Substitutions in a helical minibinder against a cyanobacterial ubiquinone biosynthesis protein

The starting design was a 64-residue minibinder whose two helices lay against a largely helical surface of a ubiquinone biosynthesis protein from Cyanobacteriota. No binder described here was made or assayed; all structures and binding effects were predicted.

Target sequence: MDSTLTSPAPLIPPVLKLLDRLSDAAGVSVPAFVDLADLRQLPPGSLGRAWAELLDAAQLSPFTGGPRRKQLHDGVHLLTGYGTDPMGEAEVQAFLLGAKFHPAQLALGLGTLRLIHRQVTRFPLMQTEIRDRLWAAYQRGRAAKFDVDQWQPETQWHLSLSEVRASFRLEPAPRQQSHADGRYSATTNYES

Starting binder sequence: MSLREKLDKIFLDFILDSWIRAYNELEEVLREGGGDVEEKVKEIVKRYLRKMQKQAEIHERLTS

Structure prediction before any mutation:
């Protein structure tokens, strides 16, 4: 069973754990604010229901605790609409950098940028496309009025996702680059 | 593209290039191993964060 799982980067998980420990030394751990069972009960279209649907569709569990910024991360994917694949993670980081520079944002980006770097060095012709998408995400963040450090989604669960996005002046996601999805659909499903 | 947008693009590219370089150094440290891996990782991360912070200060000065 375990031998059938593959990881694209066996060297990086220890580094990510070390960086998390260094980041945690500077951050304050707080209780989890996401209760997946409760969020599933909310009306369709609400922020909380959409958050639950994101986690369920991605087969992810919410954090059980830890620094608040790490617990908010899935919510940023929800608000922005960027995917949870490596490119989407990088777009979230570029968006957050554009929205508000903070040294912690730089530290949280290392693992995501590592995934992007491996794609770029493996597919050099895609480097311009990747940089253009990250630039678009950065500009979208610059245009938004969003500060992840001030965001309290647990006070907004019943609001519609549209209302929450509008309150942060989130523009629709830039047009996705033209199709390369055929190349990735077979290679990204390691266990399916 | 406006001057502000050009400066923003240069800044974003610097950040992305910095993480690529940091990643490469981290991968090399992990590949080589040894007794000082944790301290080497801390040094690399701190060095690149300082470079990026300094560049962010320059960017803010140029765009404010």
């Amino acid at each position: 069973m375990d031998s059938t799982l593959t990881s694209p980067a066996p060297l990086i998980p220890p580094v990510l754990k070390l960086l998390d420990r260094l980041s945690d030394a500077a951050g304050v751990s707080v209780p989890a604010f996401v209760d997946l069972a409760d969020l599933r009960q909310l009306p369709p279209g609400s922020l909380g229901r959409a958050w639950a649907e994101l986690l369920d569709a991605a087969q992810l569990s919410p954090f059980t605790g830890g620094p608040r910024r790490k617990q908010l991360h899935d919510g940023v994917h929800l608000l922005t609409g960027y995917g949870t694949d490596p490119m989407g993670e990088a777009e979230v980081q570029a968006f957050l950098l554009g929205a508000k520079f903070h040294p912690a944002q730089l530290a949280l980006g290392l693992g995501t940028l590592r995934l992007i770097h491996r794609q770029v060095t493996r597919f050099p012709l895609m480097q311009t496309e990747i940089r253009d998408r990250l630039w678009a995400a950065y500009q979208r963040g610059r245009a938004a009025k969003f500060d992840v450090d001030q965001w309290q989604p647990e006070t907004q669960w019943h609001l519609s996702l549209s209302e929450v996005r509008a309150s942060f002046r989130l523009e629709p996601a830039p047009r996705q680059q033209s199709h390369a999805d055929g190349r990735y659909s077979a290679t990204t499903n390691y266990e399916s | 593209m406006s001057l502000r947008e050009k400066l923003d693009k240069i800044f974003l590219d610097f950040i992305l290039d910095s993480w690529i370089r940091a990643y490469n150094e981290l991968e090399e440290v992990l590949r080589e191993g040894g007794g000082d891996v944790e301290e080497k990782v801390k040094e690399i991360v701190k060095r690149y964060l300082r470079k990026m912070q300094k560049q962010a200060e320059i960017h803010e000065r140029l765009t404010s």

On the binder's first helix, Phe11, Leu12, Ile15 and Trp19 covered a hydrophobic stretch of the target that included Leu97, Leu106, Leu113, Trp135 and Tyr138, while binder Asp13 and Asp17 paired with target Arg131. The second helix ran from target Leu18 and Arg21 to Phe101. Each variant carried substitutions in the binder and was compared with the incumbent, the best design up to that point.

The first variant combined Arg4Glu, Gln53Arg and His59Leu. Arg4, on the first helix, lay near the like-charged target Arg142; on the second, Gln53 rested on target Phe101 and His59 grazed target Tyr138. Incorporating these substitutions was predicted to reduce affinity sharply, and the starting design was retained. No reliable bound arrangement emerged, so the loss could not be traced to any one change.

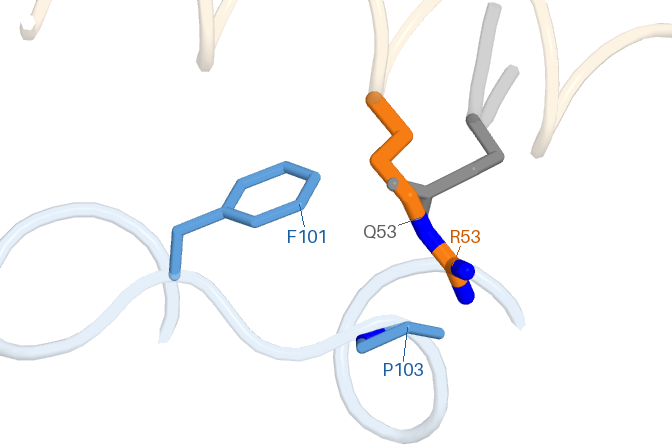
Gln53Arg is shown beside target Phe101 and Pro103, with the old side chain in gray, the new one in orange and target residues in blue. Throughout, dashed lines are the polar contacts of just the one model drawn; the description keeps to bonds found in a majority of the models.

Phe11Ser, Trp19Tyr and Lys42Val came next. Phe11 had contacted target Leu97 and Tyr138, Trp19 had covered target Leu106, Leu110 and Leu113, and Lys42, on the second helix, had met target Leu22. The binder bearing them was predicted to engage the target far less tightly than the incumbent and was discarded. Its position on the target was uncertain. Exchanging a phenyl ring for a small polar group may have weakened hydrophobic packing, although that effect was not isolated.

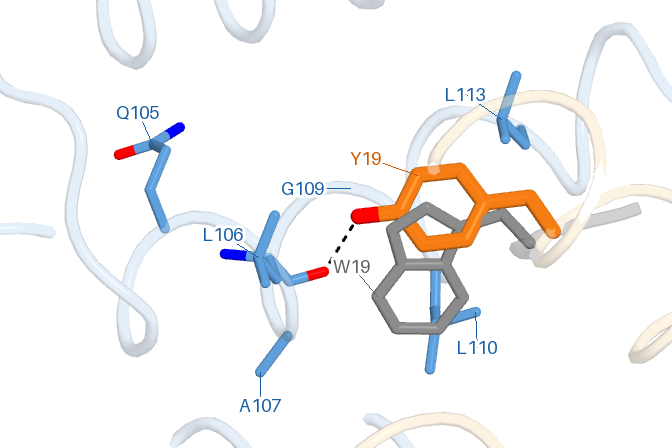
Trp19Tyr is shown with target Leu106, Leu110 and Leu113.

Trp19Val alone replaced the indole lying over those three target leucines with a small branched side chain. In predicted binding, it left the binder on par with the incumbent, which stayed in place. Val19 contacted target Thr112 and Leu113, and binder Thr63 gained a hydrogen bond to target Arg142. Binder Asp17 lost its salt bridge to target Arg131, and binder Glu38 its contact with target Leu18. The full bulk of tryptophan was apparently unnecessary here.

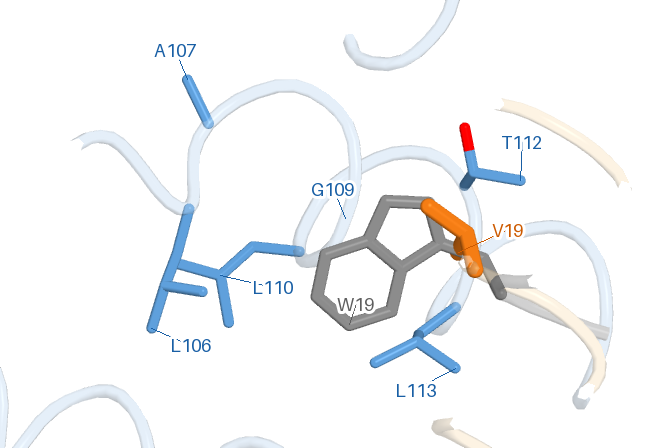
Trp19Val is shown with target Leu106, Leu110, Thr112 and Leu113.

Another variant joined Ile15Phe, Ile20Glu and Lys42Ile. Ile15 had sat against target Leu97 and Leu106, Ile20 had brushed target His117 and Arg131, and Lys42 had touched target Leu22. The computed effect on binding, judged against the incumbent, was a large reduction, and none was kept. The complex could not be modelled with confidence. Crowding by the rigid ring and partial burial of the new charge were both possible causes, but neither could be established.

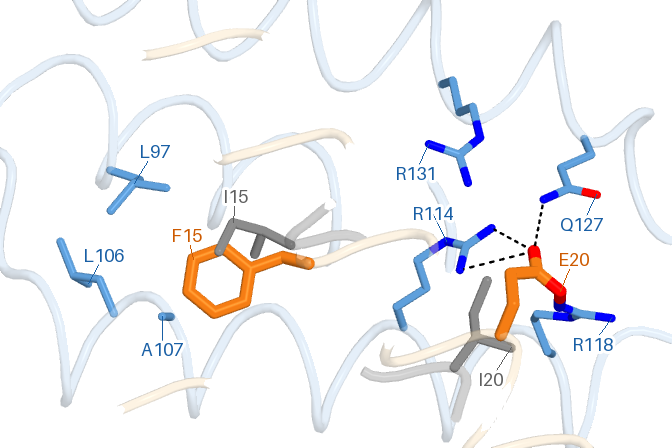
Ile20Glu and Ile15Phe are shown with target Leu97, Leu106, Arg114 and Arg131.

Leu12Tyr, Leu26Ile and Glu27Asn all fell on the first helix. Leu12 had lain against target Leu134, Trp135 and Tyr138, Leu26 had only just reached target Val15, and Glu27 had formed a salt bridge with target Arg118. The prediction was that binding went up, and this variant became the incumbent. Tyr12 kept the leucine's partners and added hydrogen bonds to the backbone of target Arg131 and Trp135. Ile26 settled onto target Val15, whereas Asn27 had no persistent partner, and binder Leu16, Glu38 and Val45 each lost some packing. A better fit at position 12 or 26 may have outweighed these losses, but the contributions were not separable.

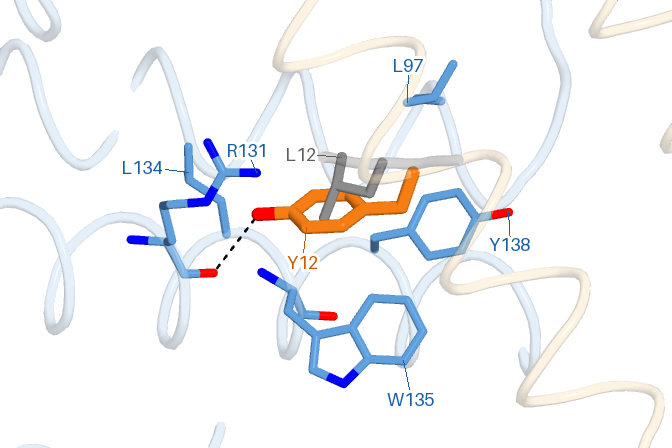
Leu12Tyr is shown with target Arg131, Leu134, Trp135 and Tyr138.

Tyr23Phe removed the hydroxyl from a first-helix ring that lay against target Arg114 and His117. This variant was predicted to perform much worse against the target than the incumbent, so tyrosine was retained. Phe23 kept both partners, and binder Trp19 regained contact with target Leu110. The hydroxyl therefore seemed important, though these contacts did not explain why.

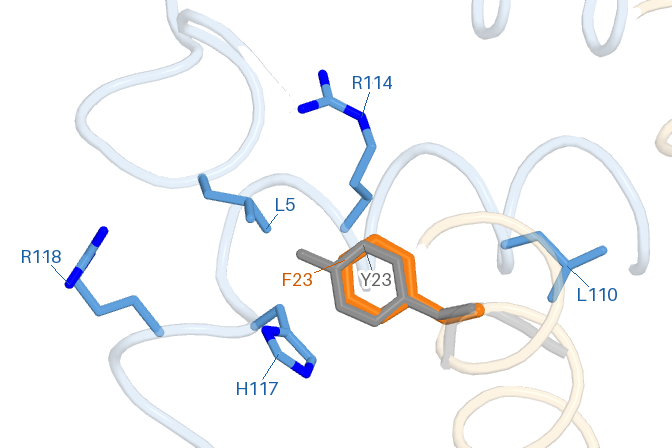
Tyr23Phe is shown with target Leu110, Arg114 and His117.

Trp19Met replaced the indole, which now touched target Leu106, Gly109 and Leu113, with an unbranched thioether side chain. Incorporating it was predicted to raise affinity, and it was carried forward. Met19 contacted target Leu106 and Gly109, while binder Ile26 and Leu30 both gained contact with target Leu11. A flexible hydrophobic residue may have occupied the site while allowing the far end of the helix to settle against the target.

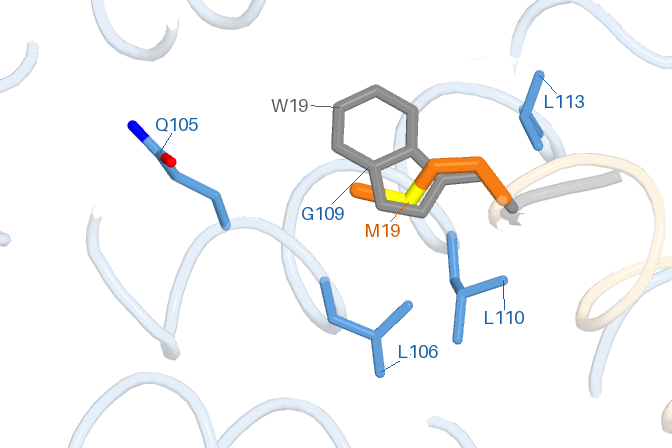
Trp19Met is shown with target Leu106, Gly109 and Leu113.

Phe11Tyr, Gln53Leu and Ile58Glu were introduced together. Phe11 had contacted target Leu97 and Tyr138, Gln53 had met target Phe101, and Ile58, on the second helix, had no lasting target contact. The resulting binder was expected to engage the target far less tightly than the incumbent and was set aside. No dependable model of its interface was obtained. A hydroxyl at position 11 could have been costly to bury, but the other substitutions confounded that reading.

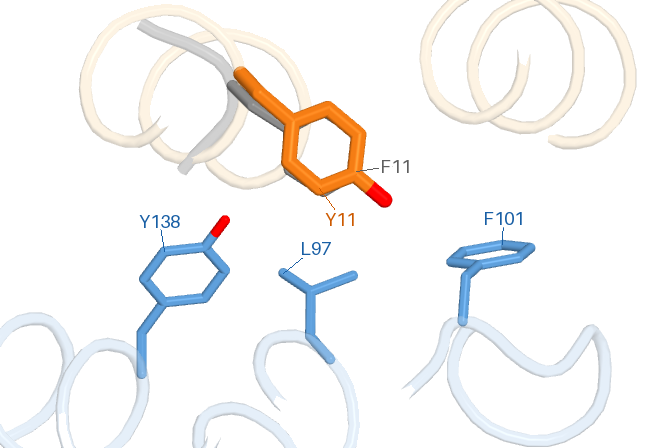
Phe11Tyr is shown with target Leu97, Phe101 and Tyr138.

Ile26Thr placed a smaller, polar side chain where isoleucine had touched target Leu11. In modelled binding, it made the binder inferior to the incumbent, and it was not adopted. Thr26 contacted target Val15 instead. Elsewhere, binder Asp8 parted from target Trp135, binder Asp17 lost its salt bridge to target Arg131, and binder Tyr23 lost a hydrogen bond that it had by then formed with target His117. A fully nonpolar residue at position 26 may have helped seat the whole helix.

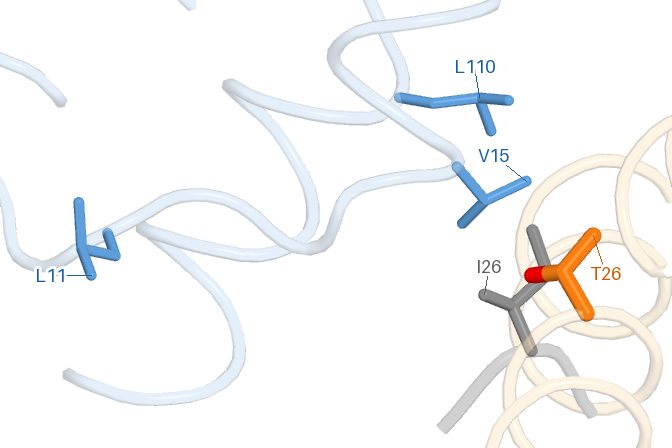
Ile26Thr is shown with target Leu11, Val15 and Leu110.

Tyr12Phe altered the residue that hydrogen-bonded to the target backbone and lay against target Leu134, Trp135 and Tyr138. Its predicted effect on binding was neutral, and the incumbent stood. Phe12 preserved the packing without the hydrogen bonds. Binder Met19 gained contact with target Leu110, while binder Ile26 and Leu30 left target Leu11. Any benefit of tyrosine at this position thus probably came more from its ring than from its hydroxyl.

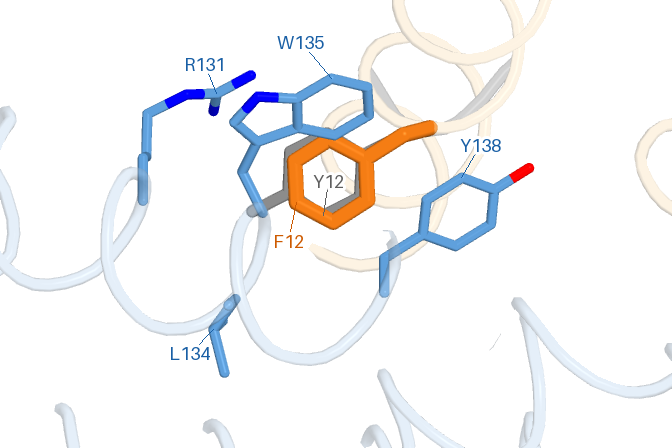
Tyr12Phe is shown with target Arg131, Leu134, Trp135 and Tyr138.

Gln53Leu was then made alone, at the residue resting on target Phe101. The prediction was that binding stayed flat, and glutamine was kept. Leu53 reached target Pro103 as well as Phe101, evidently to little advantage. The earlier loss with Phe11Tyr, Gln53Leu and Ile58Glu therefore more likely arose from one of the other two substitutions, or from the combination.

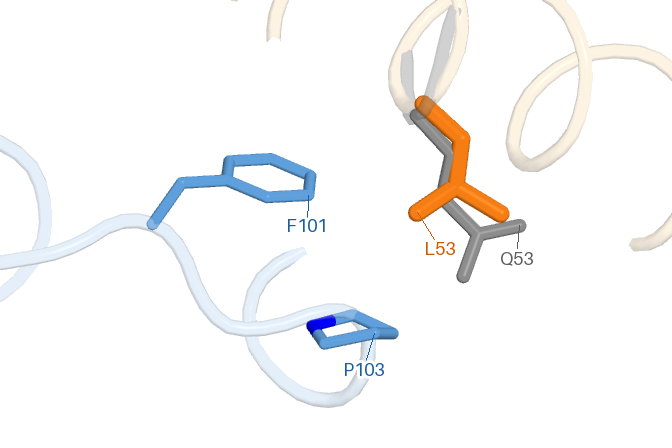
Gln53Leu is shown with target Phe101 and Pro103.

Val37Asp introduced a charge at a second-helix position that made no sustained contact with the target. This variant was predicted to bind worse than the incumbent and was dropped. Asp37 also lacked a steady partner, yet binder Asp8 lost contact with target Trp135, as did binder Leu30 with target Leu11. The effect was presumably indirect, perhaps because aspartate disturbed the packing between the binder's own helices.

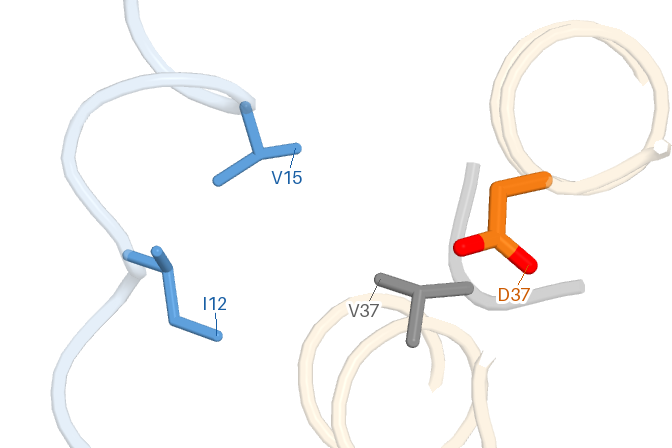
Val37Asp is shown with target Ile12 and Val15.

Met19Ala shortened the side chain touching target Leu106 and Gly109 to a methyl group. Incorporating it was predicted to reduce affinity greatly, and methionine remained. Ala19 only skimmed target Leu110 and Leu113. Binder Tyr12 lost its hydrogen bond to the backbone of target Arg131, binder Leu16 its packing against that residue, and binder Asp8 its contact with target Trp135. Since valine had matched tryptophan and methionine had surpassed it, the site appeared to need some hydrophobic bulk, and more than alanine supplied.

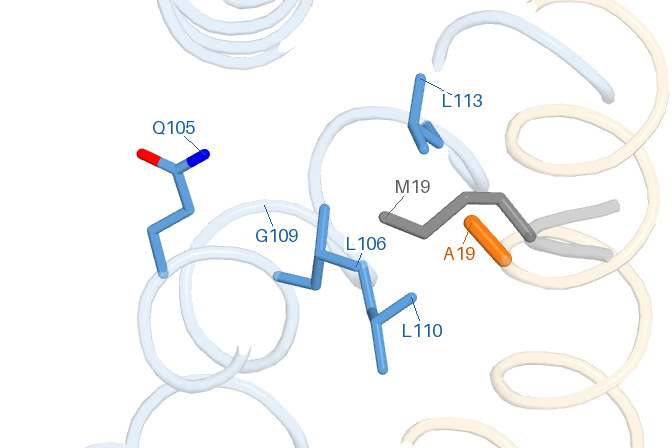
Met19Ala is shown with target Leu106, Gly109, Leu110 and Leu113.

Ile15Met exchanged a branched residue, then contacting target Leu97, for a longer and more flexible one. The binder bearing it was predicted to engage the target more tightly than the incumbent, which it replaced. Met15 retained target Leu97 and extended to target Phe101, although binder Met19 lost contact with target Gly109. The added reach probably let one side chain bridge neighbouring hydrophobic surfaces.

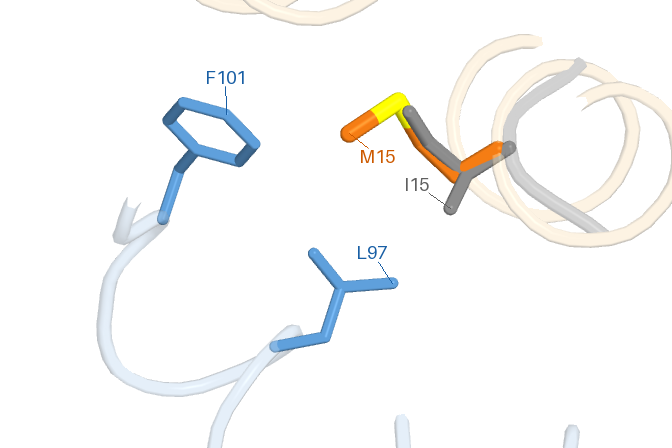
Ile15Met is shown with target Leu97 and Phe101.

Val45Ile enlarged a second-helix residue that lay against target Leu22. In computed binding, it left the binder level with the incumbent, and valine was retained. Ile45 touched target Leu110 in addition to Leu22, suggesting, as at position 53, that extra hydrophobic contact was not sufficient for a gain.

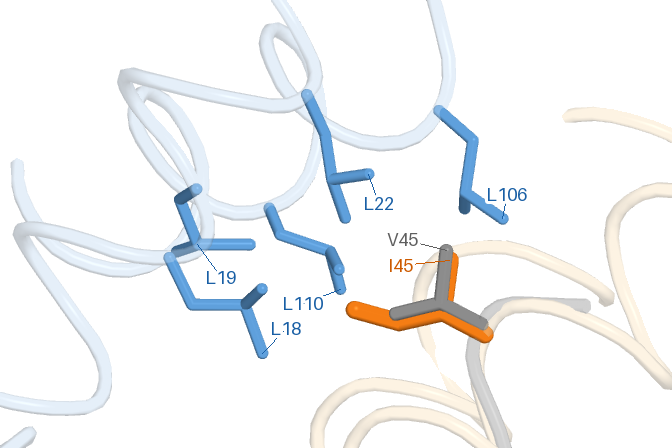
Val45Ile is shown with target Leu18, Leu19, Leu22 and Leu110.

The best design overall carried Leu12Tyr, Ile15Met, Trp19Met, Leu26Ile and Glu27Asn. Its predicted binding was far better than that of the starting design, and its interface was modelled with confidence.

Final binder sequence: MSLREKLDKIFYDFMLDSMIRAYNEINEVLREGGGDVEEKVKEIVKRYLRKMQKQAEIHERLTS

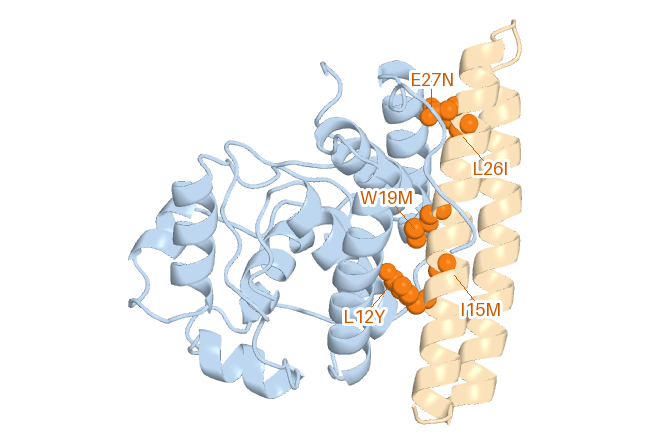
The whole final complex is shown with the target in pale blue, the binder in pale orange and the side chains that differ from the start as orange spheres.

Taken together, the predictions favored a binder whose first helix presented a continuous hydrophobic face to this target. They favored an aromatic ring at position 12 against target Leu134, Trp135 and Tyr138, with tyrosine and phenylalanine serving about equally, although the advantage over leucine was never isolated. Flexible methionines were preferred at position 15, spanning target Leu97 and Phe101, and at position 19, beside target Leu106. Position 23 called for tyrosine, which in the final model hydrogen-bonded to target His117, and position 26 for isoleucine over threonine, near target Leu11. Binder Phe11 was best left in place, though it was only ever changed alongside other residues. Around this core, the final model paired binder Asp8, Asp17 and Glu38 with target Arg142, Arg131 and Arg21, respectively. The predictions gave no reward for added hydrophobic contact at binder positions 45 and 53, and they disfavored trimming position 19 to alanine, removing the hydroxyl at 23, making 26 polar or placing aspartate at 37.